The target is an amidase domain-containing protein from Streptomyces.

Target sequence: MSPSPTTRRQGRPSPPRPQRDPRWPPSRPTARAHPPTTPGPSQWARTVSPFRRHRRQASALRRTSTGRARQAGAYNNAGRIHREYGAKNCTNFVSKAMYYGGRMKMRTGWYSSDKVWWRNPTFSWVPKNSHTWSAAENLRRHFDYRQKYYITQTYNLRAGDILLFRWQGASRYDHAAVATGNNQGAVRIAQHGYSAHDALSSVISRNRADRTPIASIIAIRPVGA

Starting binder sequence: GPREFIRRLVREAPRELAIEYLQHQLNGGSLEPVPDDDEDDYDPASREFRAAARRALAYLKSQ

All structures and outcomes here are model predictions, and experiments might show something different.

## Design 1: S46→T

Binder S46, in helix 3, rests on target G109 and hydrogen bonds to the backbone of W110. What does S46→T do?

Result: The design scores above the starting binder and becomes the incumbent. Threonine keeps both contacts, and its extra methyl group may fit more snugly against the target loop.

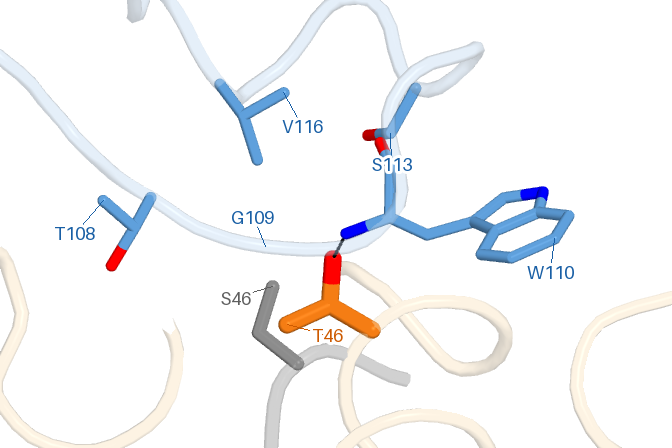
S46→T near target G109 and W110, with the old side chain gray, the new one orange and target residues blue. Only one of the repeated predictions is pictured each time, with dashes for its possible hydrogen bonds; the description keeps to bonds found in a majority of the models.

## Design 2: R8→K

In the binder's helix 1, R8 lies against target W125. How does R8→K compare?

Result: The predicted effect is neutral, so R8 stays. Lysine also lies against W125, suggesting that either long, positively charged side chain suits the ring.

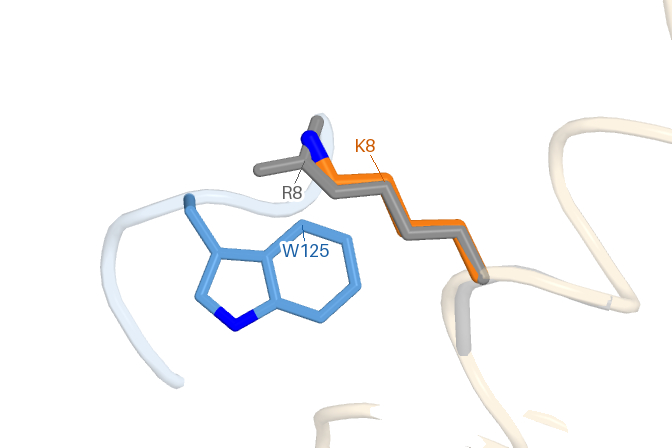
R8→K beside target W125, with the old binder overlaid on the new pose.

## Design 3: A13→W

Binder A13 sits in a loop, touching target F123. What happens with A13→W?

Result: The replacement is computed to be unfavorable and is dropped. Tryptophan reaches target W125 and V126, but binder F5 loses both and R8 loses W125. The large ring seems to displace existing packing.

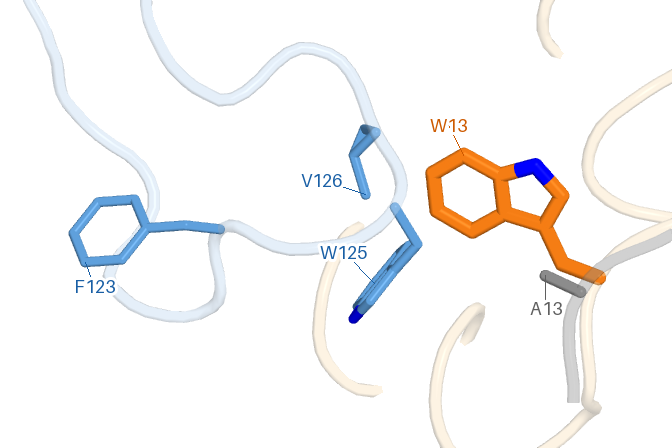
A13→W with target F123, W125 and V126.

## Design 4: F5→Y, E12→D, H24→E

Binder F5 packs against target W110, W125, V126 and P127, while E12 grazes W125 and H24 meets N120. How do F5→Y, E12→D and H24→E fare together?

Result: They score far below the incumbent. Binder D12 packs against W125 and E24 hydrogen bonds to N120, but Y5 loses W125, and Y21 gives up target T122, V126 and P127 for N120 and F123. No single replacement can be blamed from this design.

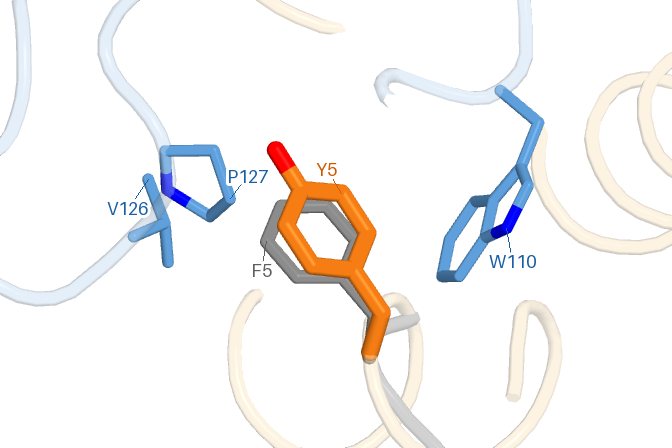
F5→Y with target W110, V126 and P127, the old binder overlaid on the new pose.

## Design 5: L17→I

Binder L17, in helix 2, contacts target F123. What follows from L17→I?

Result: The predicted effect is negative, and leucine stays. Isoleucine still meets F123, but binder F5 loses target V126 and Y21 loses its hydrogen bond to P127. Branching nearer the backbone may nudge the helices out of position.

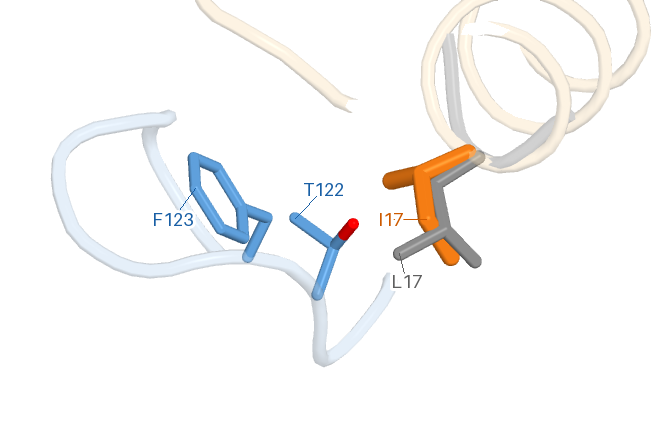
L17→I beside target T122 and F123.

## Design 6: E12→F, G29→N, D43→K

Binder E12 and G29 only brush target W125 and T108, respectively, while D43 hydrogen bonds to S113 and lies against K115. What comes of E12→F, G29→N and D43→K?

Result: The combination is computed to be strongly unfavorable, with no reliable binding arrangement. Lysine near target K115 could cause repulsion, though the three effects cannot be separated.

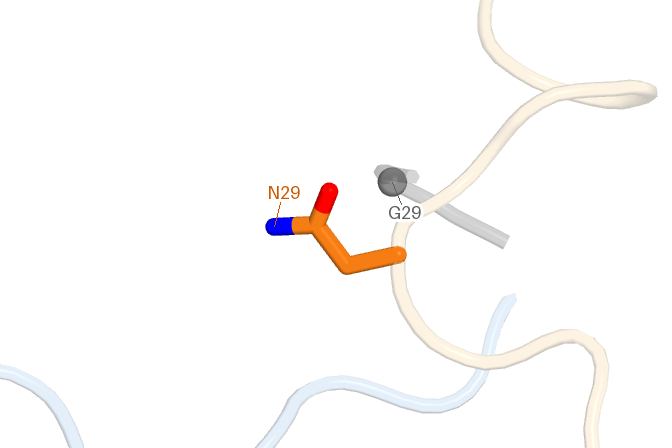
G29→N overlaid on the earlier design's pose, with no target residue close enough to draw.

## Design 7: Y21→R

In helix 2, binder Y21 contacts target T122 and V126 and hydrogen bonds to the backbone of P127. How does Y21→R perform?

Result: It scores below the incumbent. Arginine hydrogen bonds to target N120, T122 and P127 and touches F123, but leaves V126. Elsewhere the binder loses hydrogen bonds from Y42 and R50. The new polar contacts apparently cannot make up for the disturbed fit.

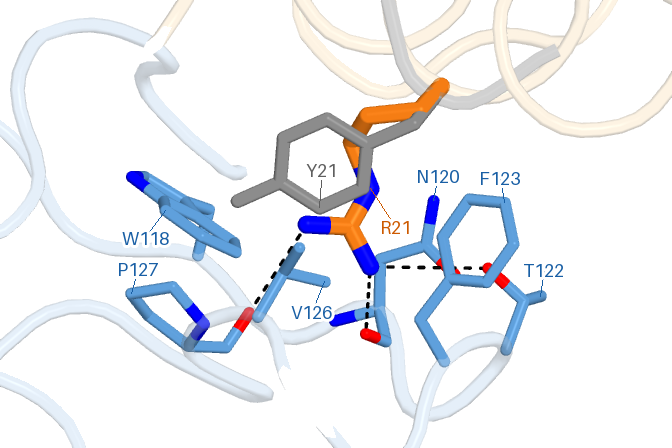
Y21→R among target N120, T122, F123, V126 and P127.

## Design 8: F5→Y

Binder F5 nestles among target W110, W125, V126 and P127. What does F5→Y do alone?

Result: The predicted effect is negative, so F5 remains. Tyrosine again loses W125, and binder Y21 loses target T122 and its bond to P127. The added hydroxyl probably fits poorly in this nonpolar cluster.

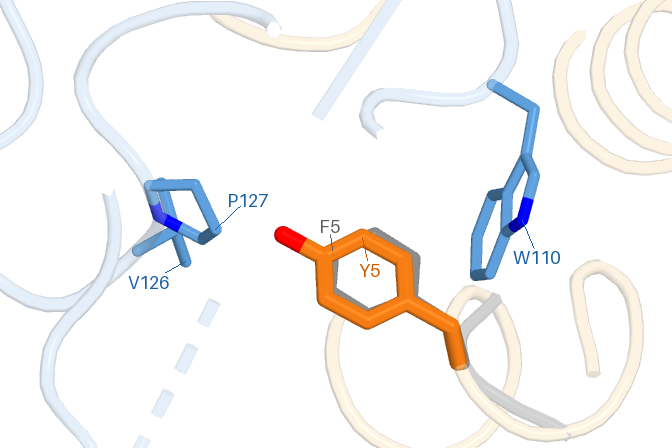
F5→Y near target W110, V126 and P127, with the old binder overlaid on the new pose.

## Design 9: R8→Y

Binder R8 rests along target W125. What is the effect of R8→Y?

Result: This design falls far below the incumbent's score. Tyrosine touches W125, but binder F5 no longer does, and Y21 shifts away from target T122. Since lysine is tolerated, flexibility or positive charge may matter here.

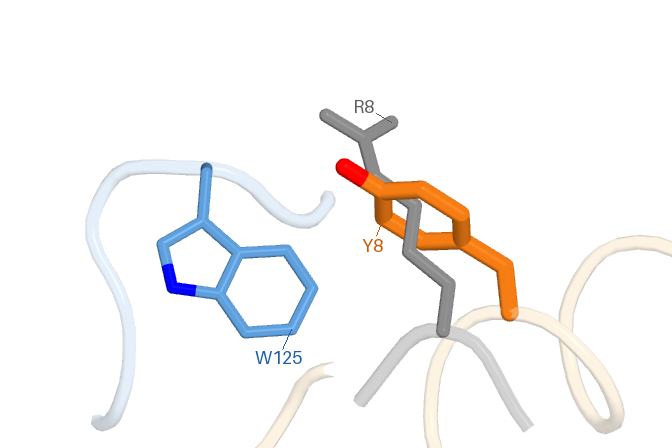
R8→Y beside target W125.

## Design 10: P2→F, L17→A, H24→S

Binder P2, L17 and H24 contact target W110, F123 and N120, respectively. Where do P2→F, L17→A and H24→S lead?

Result: The predicted effect is strongly negative, and the binder finds no dependable placement. Shrinking two helix 2 side chains may remove packing, though the new phenylalanine could also contribute.

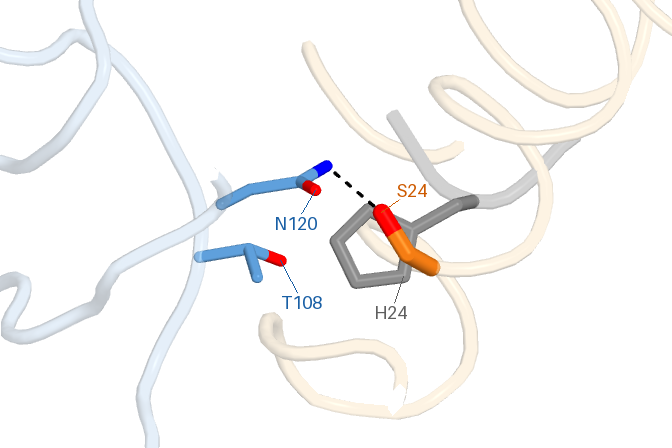
H24→S with target T108 and N120.

## Design 11: P2→A, L17→V, Y21→F

Binder P2 touches target W110, L17 touches F123, and Y21 meets T122, V126 and P127. How do P2→A, L17→V and Y21→F compare?

Result: The set is computed to be unfavorable and is discarded. Binder A2 keeps W110, but V17 hardly reaches F123. Binder F21 contacts target W118 and V126 and lacks the hydroxyl to bond with P127. Either loss could contribute.

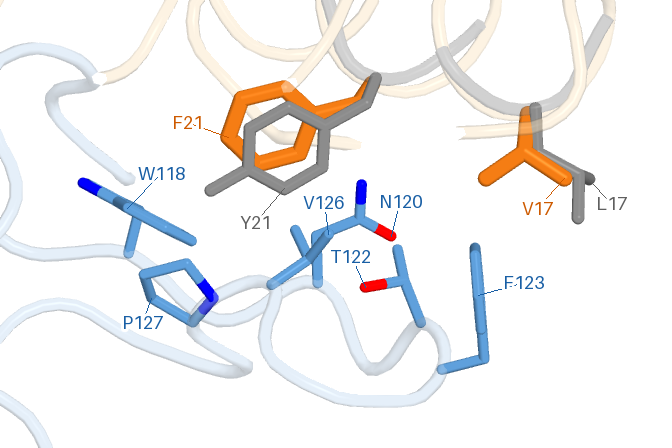
Y21→F and L17→V with target W118, F123, V126 and P127.

## Design 12: L9→F

Binder L9, in helix 1, sits against target W125. What does L9→F bring?

Result: It scores far below the incumbent, and no trustworthy pose emerges. The rigid ring may be too bulky for the space leucine occupies.

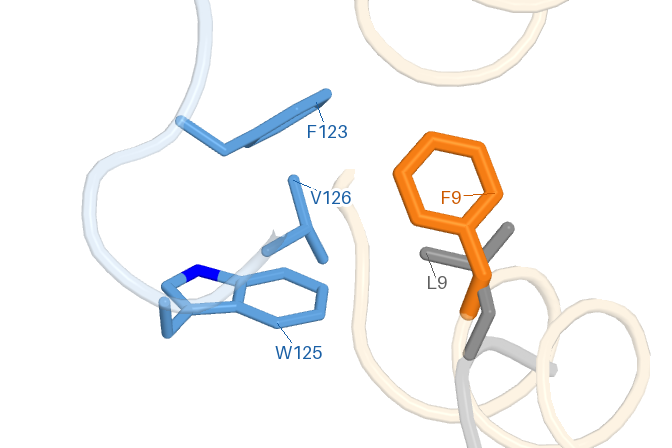
L9→F near target F123, W125 and V126.

## Design 13: Q25→N

Binder Q25, in helix 2, packs against target T108 and W118. Its backbone hydrogen bonds to T108, and its side chain to the backbone of G109. What changes with Q25→N?

Result: The replacement is computed to be unfavorable, and Q25 stays. Of these contacts, only the backbone bond to T108 survives. One carbon shorter, asparagine probably cannot reach the rest.

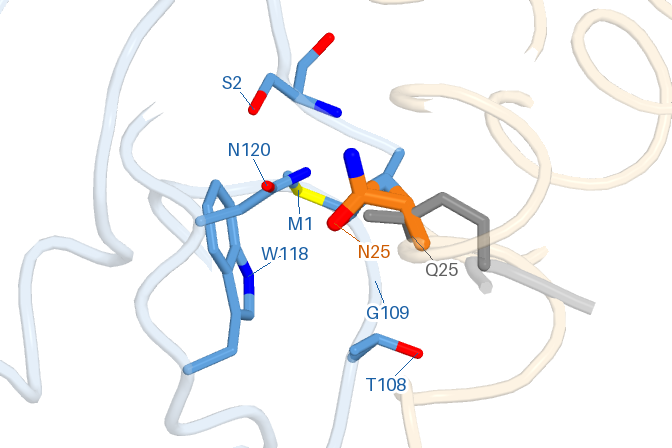
Q25→N with target T108, G109 and W118.

## Design 14: D43→L

From a binder loop, D43 hydrogen bonds to target S113 and contacts K115. How does D43→L fare?

Result: The predicted effect is strongly negative, leaving no credible pose. Leucine's side chain can neither bond with serine nor complement lysine's charge, which likely explains the loss.

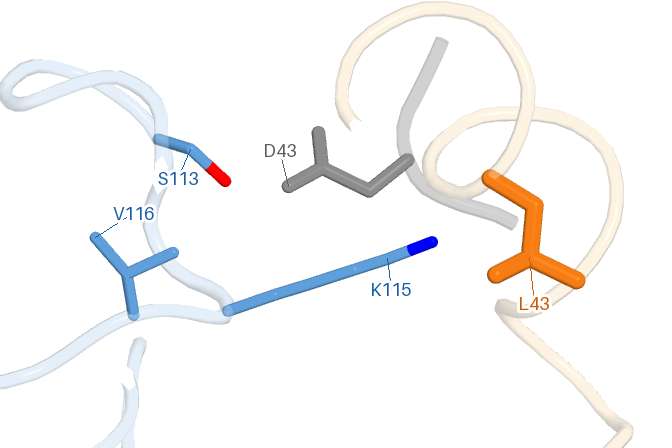
D43→L overlaid on the earlier design's pose, near target S113, K115 and V116.

## Design 15: E20→R

Binder E20, in helix 2, makes no lasting contact with the target. What does E20→R do?

Result: It is computed to be favorable and joins T46 in the incumbent. Arginine makes no lasting contact either. The backbone bond to target K115 passes from binder Y42 to D41, while D43 stops packing on K115 and R50 loses its bond to T108. These shifts do not explain the gain.

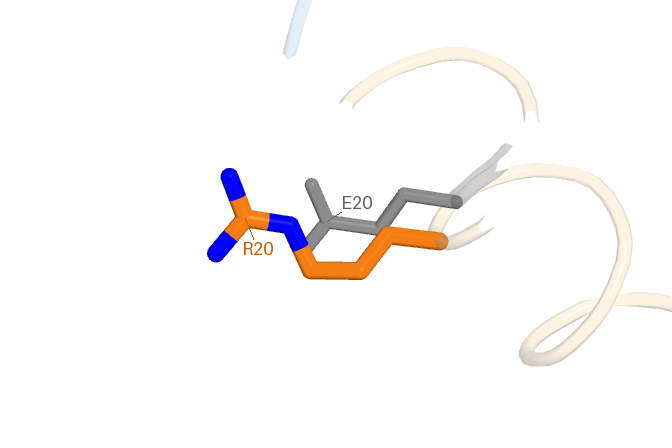
E20→R, with no target residue close enough to draw.

## Design 16: H24→W, L31→F, P44→D

Binder H24 touches target N120, while L31 in a loop and P44 in helix 3 have no stable target contacts. What happens with H24→W, L31→F and P44→D?

Result: The design scores above the incumbent, and all three are carried forward. Binder W24 spreads across target M106, T108, W118, R119, N120 and F123. Binder F31 also meets F123, while D44 stays clear. Target W125 now rests on binder A13 and P14 instead of F5 and R8. Broader aromatic packing is a plausible cause, but no replacement is tested alone.

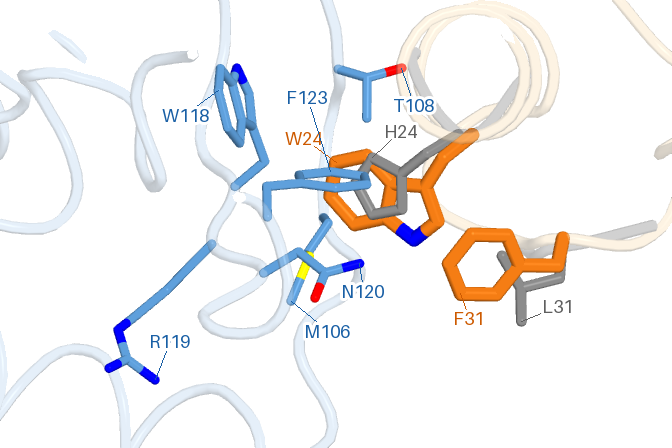
H24→W and L31→F with target M106, T108, W118, R119, N120 and F123, the old binder overlaid on the new pose.

## Design 17: E12→D, L17→Q, E32→Y

Binder E12 skims target W125, L17 now only grazes S124 and W125, and E32 has no persistent contact. How do E12→D, L17→Q and E32→Y perform?

Result: The score is about level, so the incumbent stands. Binder D12 and Q17 touch the target only lightly, and Y32 stays clear. These positions seem peripheral in this pose.

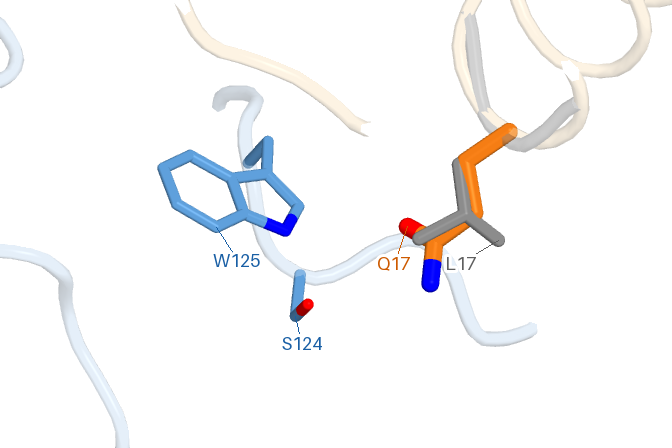
L17→Q near target S124 and W125, with the old binder overlaid on the new pose.

## What this target wants

The best binder is design 16, which scores far above the start and has a confidently predicted interface. It carries E20→R, H24→W, L31→F, P44→D and S46→T.

Final sequence: GPREFIRRLVREAPRELAIRYLQWQLNGGSFEPVPDDDEDDYDDATREFRAAARRALAYLKSQ

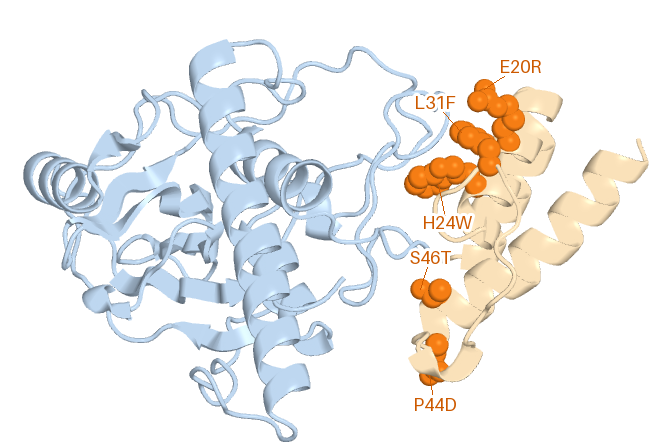
The final complex, with the target pale blue, the binder pale orange and side chains that differ from the start as orange spheres.

The predictions favor nonpolar packing against the target's aromatic-rich loops. Binder P2, F5, A45 and F49 surround target W110, A13 and P14 meet W125, and Y21, W24 and F31 cover F123. Phenylalanine is preferred to tyrosine at binder position 5, and tyrosine to arginine at 21. Tryptophan at 24 makes the broadest contact, though its benefit is seen only alongside two other replacements.

The favored polar side chains are glutamine at binder position 25, long enough to reach target G109, aspartate at 43 beside S113 and K115, and threonine at 46 against the W110 backbone. Arginine at 20 is also favored, for unclear reasons.

The predictions argue against aromatic replacements at binder positions 8, 9 and 13, isoleucine at 17, a shorter side chain at 25 and leucine at 43. New contacts appear to help only when the surrounding fit can accommodate them.